User: An arginine on one helix of the target meets both the framework and CDR3 of this nanobody. The target is an HTH-like domain-containing protein from Bacillota, possibly just one domain of it.

Target sequence: MRSSYYDSKNKQESNRARENKELTEKIKEIHLKSSKRYGAPKIHEALKKASYVVSEKRVQRLMKKAGIRSIITKK

Starting nanobody: QVQLVESGGGLVQPGGSLRLSCAASGSISNILDMGWYRQAPGEQRESVASMDDDYKPNYADSVKGRFTISRDNAKNTVALQMNSLKPEDTAVYYCHAEIEDYGEEYDYWGQGTQVTVSS

With both chains numbered sequentially, without antibody numbering, how do they fit together?

Advisor: All structures and outcomes here are computed predictions, and real binding may differ. That arginine is the target's R16, met by the binder's Y37, H96, E98 and D107. The site also includes the target's basic K57, R61 and K65, and a loop carrying V53, V54 and S55.

User: The starting design is our baseline. Verdict on D to S at position 53 with P to A at position 57, both in CDR2?

Advisor: Predicted to be neutral, so the baseline stays. Serine replaces a salt bridge to target K57 with a hydrogen bond, suggesting that position 53 needs no charge. Neither proline nor alanine at 57 touches the target steadily.

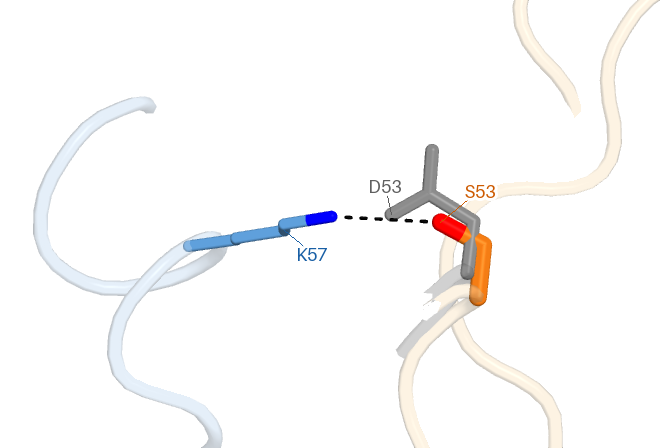
D to S at position 53 beside target K57, with the old side chain gray, the new one orange and the target blue. The close-ups each come from a single predicted structure, whose polar contacts are dashed; the discussion ignores those that don't recur across predictions.

User: If D to W at position 54 and N to H at position 58, also in CDR2, were adopted, would they be worth keeping?

Advisor: No, predicted binding declines sharply. In the baseline, D54 forms a salt bridge with target K57, and N58 hydrogen-bonds to the backbone of target V54. The variant cannot be placed reliably, and either ring could be responsible.

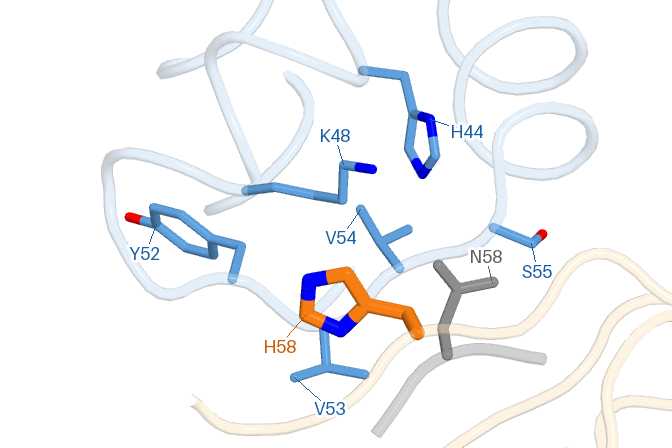
N to H at position 58, with target H44, K48 and Y52 through S55.

User: What happens to affinity with Y to K at position 55 in CDR2?

Advisor: Predicted affinity rises, and this becomes the baseline. Neither side chain contacts the target steadily, so the effect seems indirect. Binder D33 leaves target S55 and R61 for a salt bridge with R16, binder D52 gains a hydrogen bond to S55, and binder D54 loses its bridge to K57.

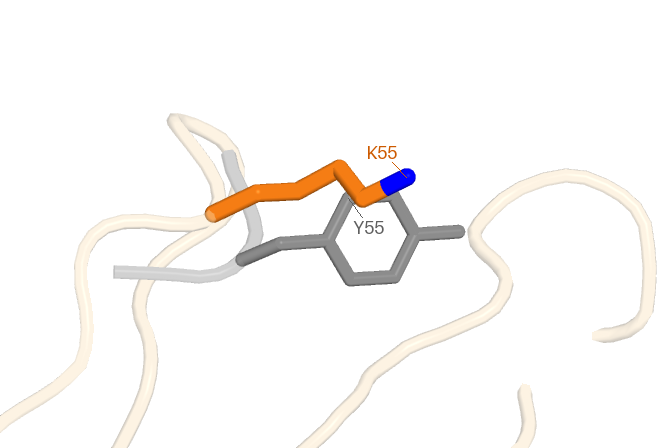
Y to K at position 55, with no target residue close enough to draw.

User: Verdict on E to R at position 98 in CDR3?

Advisor: Strongly detrimental in the prediction. E98 bridges target R16 and R61, whereas the arginine variant has no dependable placement. A positive charge between those arginines probably turns attraction into repulsion.

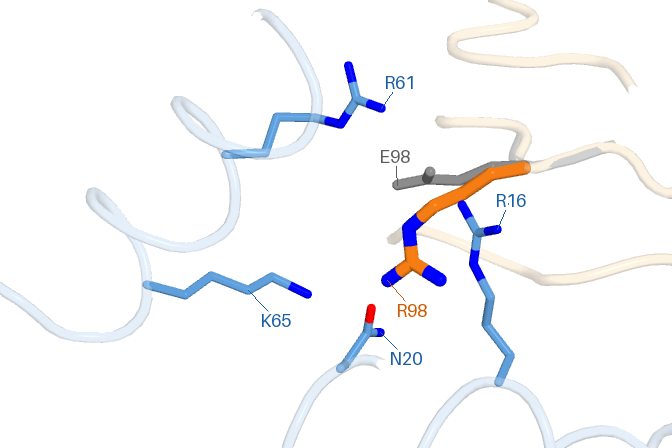
E to R at position 98, laid onto the earlier pose, with target R16, N20, R61 and K65.

User: Would D to N at position 53 be worth keeping?

Advisor: Yes, modelled binding improves, and it joins the baseline. The salt bridge to target K57 becomes a hydrogen bond, and the binder shifts its pose. Serine offered such a bond without a gain in its paired round, so that bond alone does not explain the improvement.

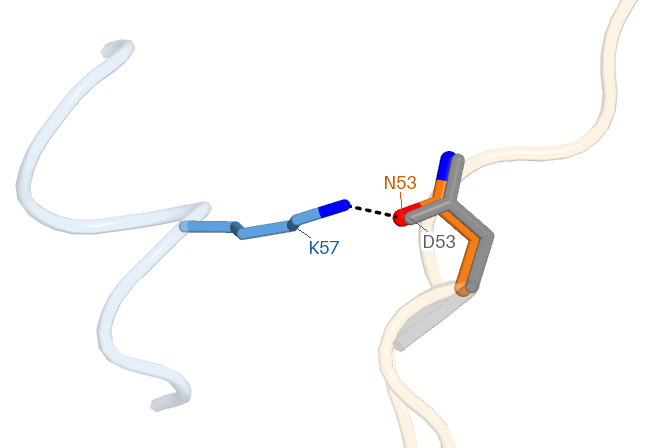
D to N at position 53, beside target K57.

User: How does affinity respond to E to D at position 98?

Advisor: It is expected to hold steady, and the baseline keeps E98. The shorter acid retains the salt bridge to target R16 but loses the one to R61. Charge seems to matter more here than reach.

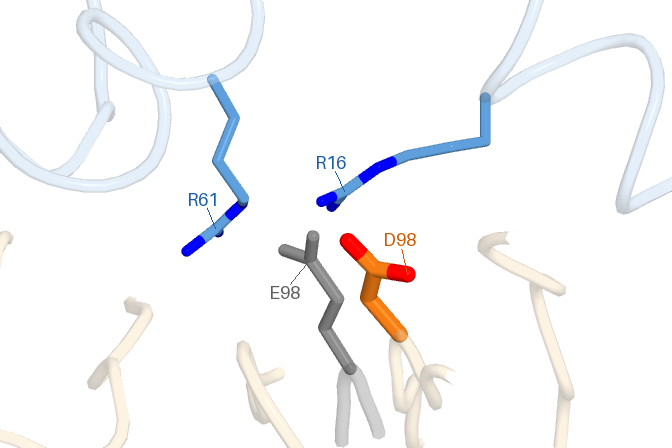
E to D at position 98, with target R16 and R61.

User: Verdict on L to Y at position 32 in CDR1?

Advisor: Neutral, by prediction, so leucine stays. Both side chains rest against target R61, and the aromatic ring apparently adds nothing useful.

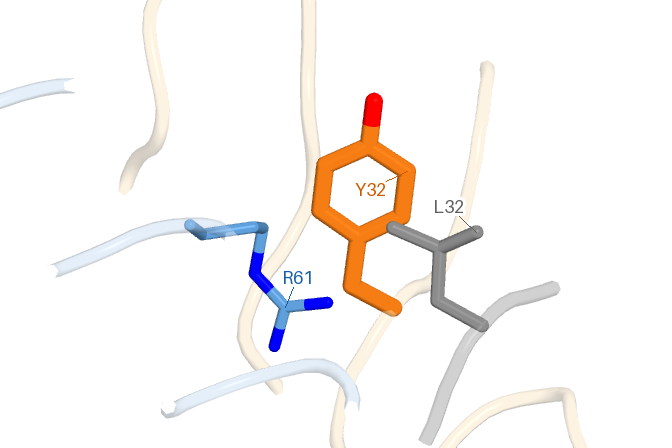
L to Y at position 32, beside target R61.

User: If D to E at position 52 in CDR2 were adopted, would it help binding?

Advisor: No, computed binding declines steeply. D52 hydrogen-bonds to target S55, lies against K57 and forms a salt bridge with R61. With glutamate, no trustworthy complex emerges. The charge is unchanged, so the extra length is the likely problem.

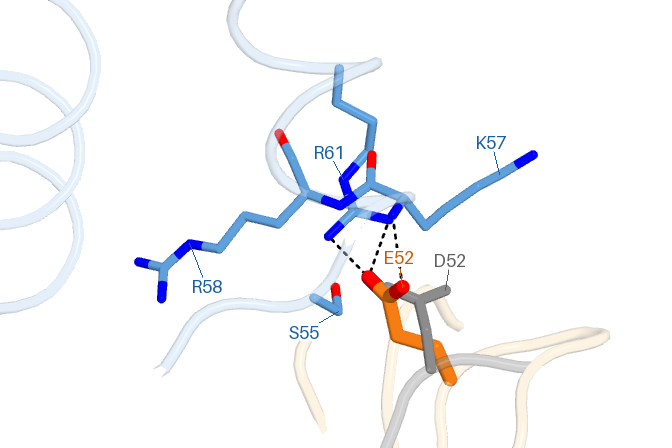
D to E at position 52, with target S55, K57, R58 and R61.

User: What happens to affinity with L to N at position 32 and E to Q at position 105 in CDR3?

Advisor: Predicted affinity rises, and both enter the baseline. N32 sits against target R61 as leucine did, while Q105 hydrogen-bonds to target K65 in place of a salt bridge. Neutral amides evidently can suit these basic partners, but this round cannot divide the credit.

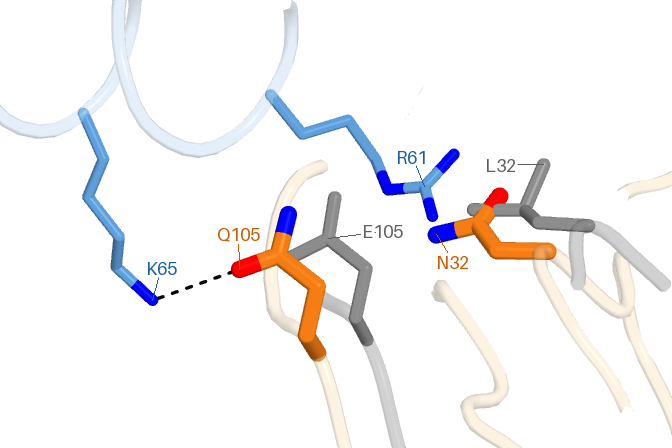
L to N at position 32 and E to Q at position 105, with target R61 and K65.

User: Verdict on D to G at position 52?

Advisor: Predicted to be very detrimental. Glycine only grazes target S55, giving up aspartate's hydrogen bond there and its contacts with K57 and R61. Binder D33 moves in on S55 and R61, but binder N53 and D54 lose K57, and N58 loses S55. The aspartate appears to hold CDR2 in position.

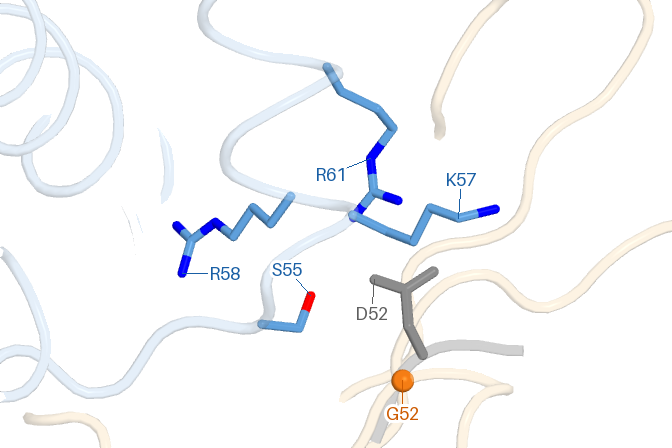
D to G at position 52, with target S55, K57, R58 and R61.

User: Is N to Y at position 32 worth adopting?

Advisor: No, binding is expected to decline. Both residues lean on target R61, so the contacts do not explain the loss. Since tyrosine earlier matched leucine, this hints that asparagine contributed to the paired gain.

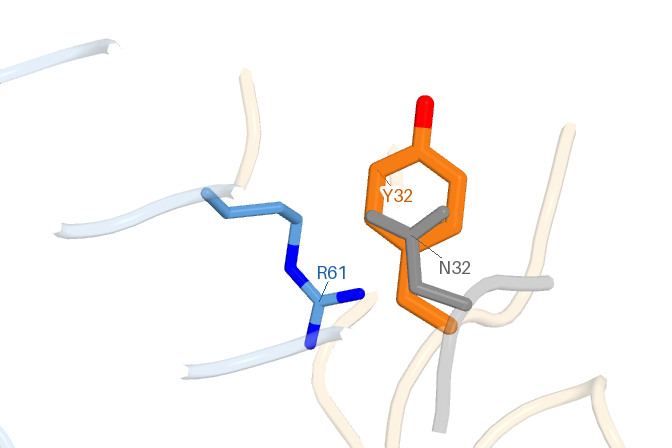
N to Y at position 32, beside target R61.

User: What does D to E at position 54 do to affinity?

Advisor: Predicted affinity falls sharply. Glutamate adds a salt bridge to target K57, which aspartate simply rests against. However, binder D52 loses its hydrogen bond to target S55 and its contacts with K57 and R61. Binder D33 takes up S55 and R61, and N58 bonds to the backbone of target V54. The new bridge seems to come at the cost of a better arrangement around D52.

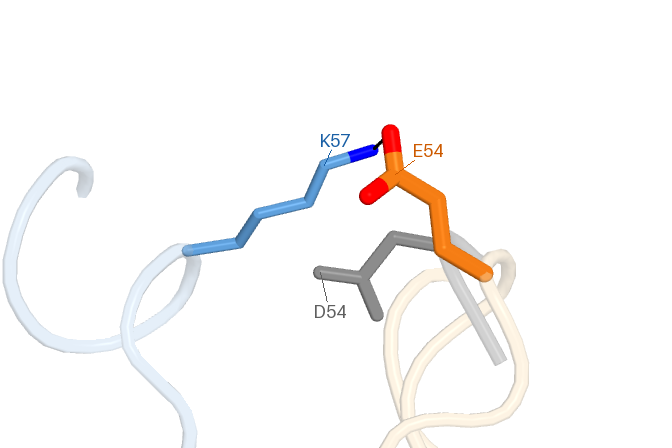
D to E at position 54, beside target K57.

User: Verdict on N to D at position 58?

Advisor: Severely detrimental in the model. N58 nestles against target V54 and S55, while the aspartate variant finds no convincing fit. The two are similar in size, so a charge may be unwelcome against this uncharged stretch.

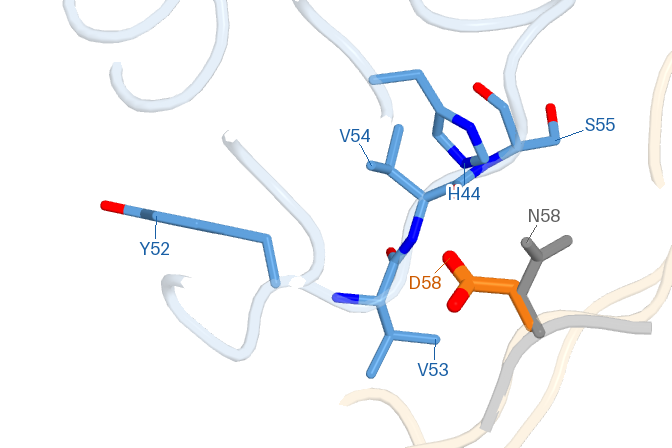
N to D at position 58, laid onto the earlier pose, with target H44 and Y52 through S55.

User: Would N to Y at position 58 with Q to F at position 105 be worth keeping?

Advisor: No, predicted binding declines. Y58 keeps target V54 and S55 and also reaches H44 and K48. F105 gives up the hydrogen bond to target K65 and lies against R61. The broader contact brings no net benefit, though either substitution could cause the loss.

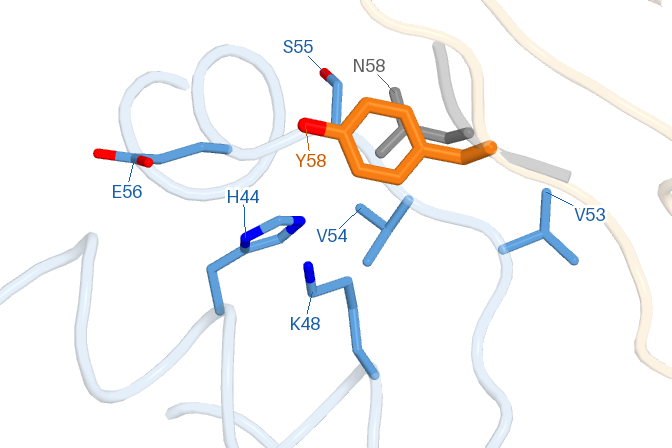
N to Y at position 58, with target H44, K48 and V53 through E56.

User: What happens to affinity with D to Y at position 33 in CDR1 and N to H at position 58?

Advisor: Computed affinity falls heavily, and the binder's placement becomes uncertain. Tyrosine cannot make D33's salt bridge to target R16, and histidine changes the side chain facing target V54 and S55. H58 appeared in an earlier large loss too, but never alone, so its share is unknown.

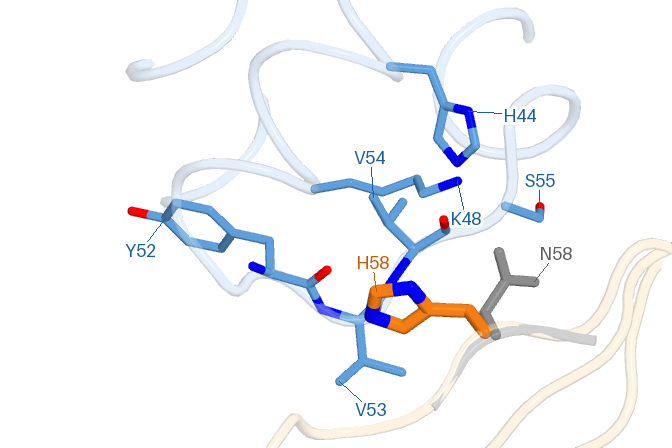
N to H at position 58, laid onto the earlier pose, with target H44, K48 and Y52 through S55.

User: Verdict on D to L at position 52?

Advisor: Highly detrimental as predicted, with no reliable docking. Leucine is close to aspartate in shape, but its side chain can neither hydrogen-bond to target S55 nor pair with R61. Filling the space is apparently not enough.

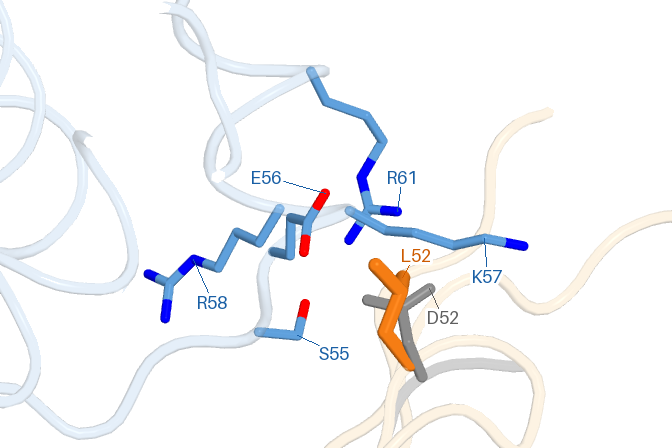
D to L at position 52, laid onto the earlier pose, with target S55 through R58 and R61.

User: If D to T at position 107 in CDR3 were adopted, would binding benefit?

Advisor: No, modelled binding declines greatly. Threonine still touches target R16 but loses the salt bridge. Binder H96 also loses R16, and E98 settles against R16 while losing its bridge to R61. A new hydrogen bond from binder N58 to target H44 does not compensate. D107's charge probably helps organize the group around R16.

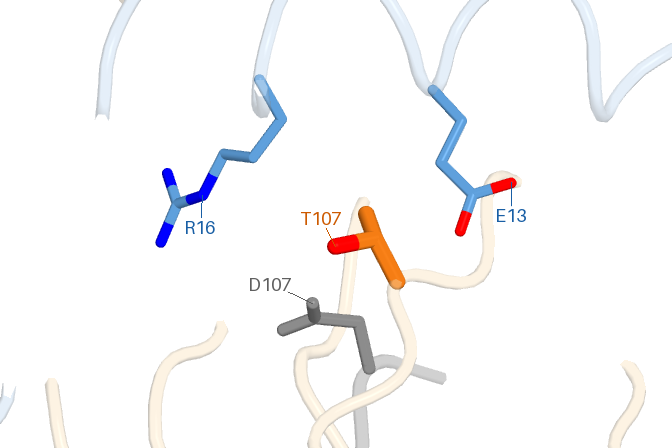
D to T at position 107, with target E13 and R16.

User: How does affinity respond to D to E at both positions 52 and 107?

Advisor: It falls in the prediction, though less than with E52 alone on an earlier baseline. E52 keeps target S55, K57 and R61, E107 keeps its bridge to R16, and binder D54 gains a bridge to K57. These contacts do not account for the decline, and neither substitution can be singled out.

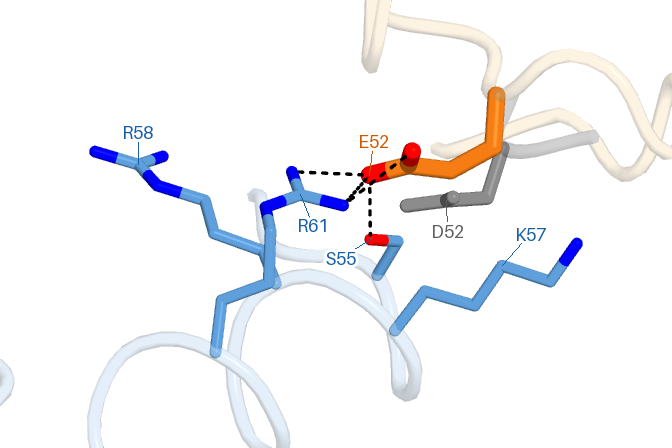
D to E at position 52, with target S55, K57, R58 and R61.

User: Verdict on D to P at position 54 with N to S at position 58?

Advisor: Predicted to be strongly detrimental. Proline loses steady contact with the target, and binder N53 loses its hydrogen bond to K57. S58 bonds to the backbone of target V54 instead of resting against V54 and S55, while binder D33 gains a bridge to R61. Proline may distort CDR2, but serine could also contribute.

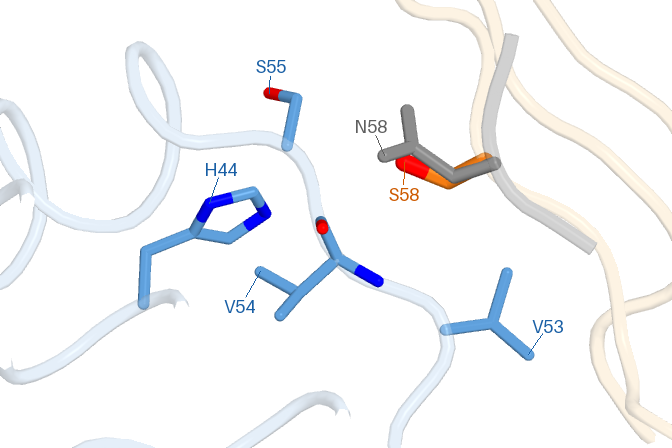
N to S at position 58, with target H44, V53, V54 and S55.

User: Which design comes out best overall?

Advisor: The baseline carrying L to N at position 32, D to N at 53, Y to K at 55 and E to Q at 105. It is predicted to bind far better than the start, with moderate confidence in its interface.

Final sequence: QVQLVESGGGLVQPGGSLRLSCAASGSISNINDMGWYRQAPGEQRESVASMDNDKKPNYADSVKGRFTISRDNAKNTVALQMNSLKPEDTAVYYCHAEIEDYGEQYDYWGQGTQVTVSS

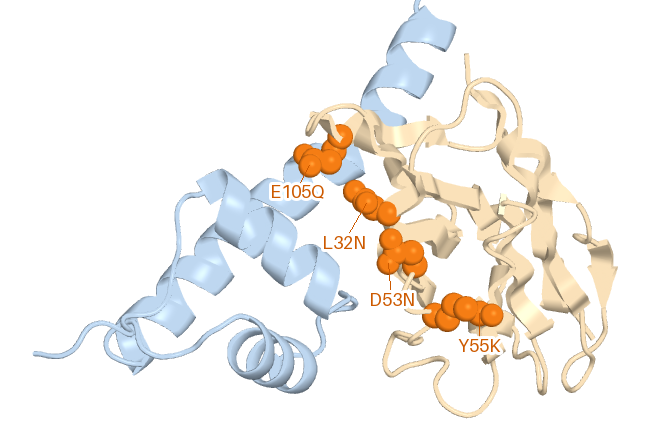
The final complex, with the target pale blue, the binder pale orange and the side chains that differ from the start as orange spheres.

User: What does this target want from a binder?

Advisor: The predictions favor well-placed acids facing its arginines. Aspartate at binder position 52 joins target S55, K57 and R61, and glycine, leucine and glutamate all fare much worse as single substitutions. Target R16 is best met by D107 and an acid of either length at 98. D33 bridges it too, though that position is never varied alone.

Elsewhere they favor neutral amides: N53 at target K57, N58 at V54 and S55, and, as a pair, N32 at R61 and Q105 at K65. They also favor the short D54, and K55 despite its lack of steady contact. The binder's Y37, R45, S47, D61 and H96 contribute contacts but remain untested.

The predictions argue against arginine at 98, losing the charge at 107, aspartate at 58, and added aromatic bulk at 32. Above all, they discourage gaining a salt bridge at the expense of the contacts around binder D52.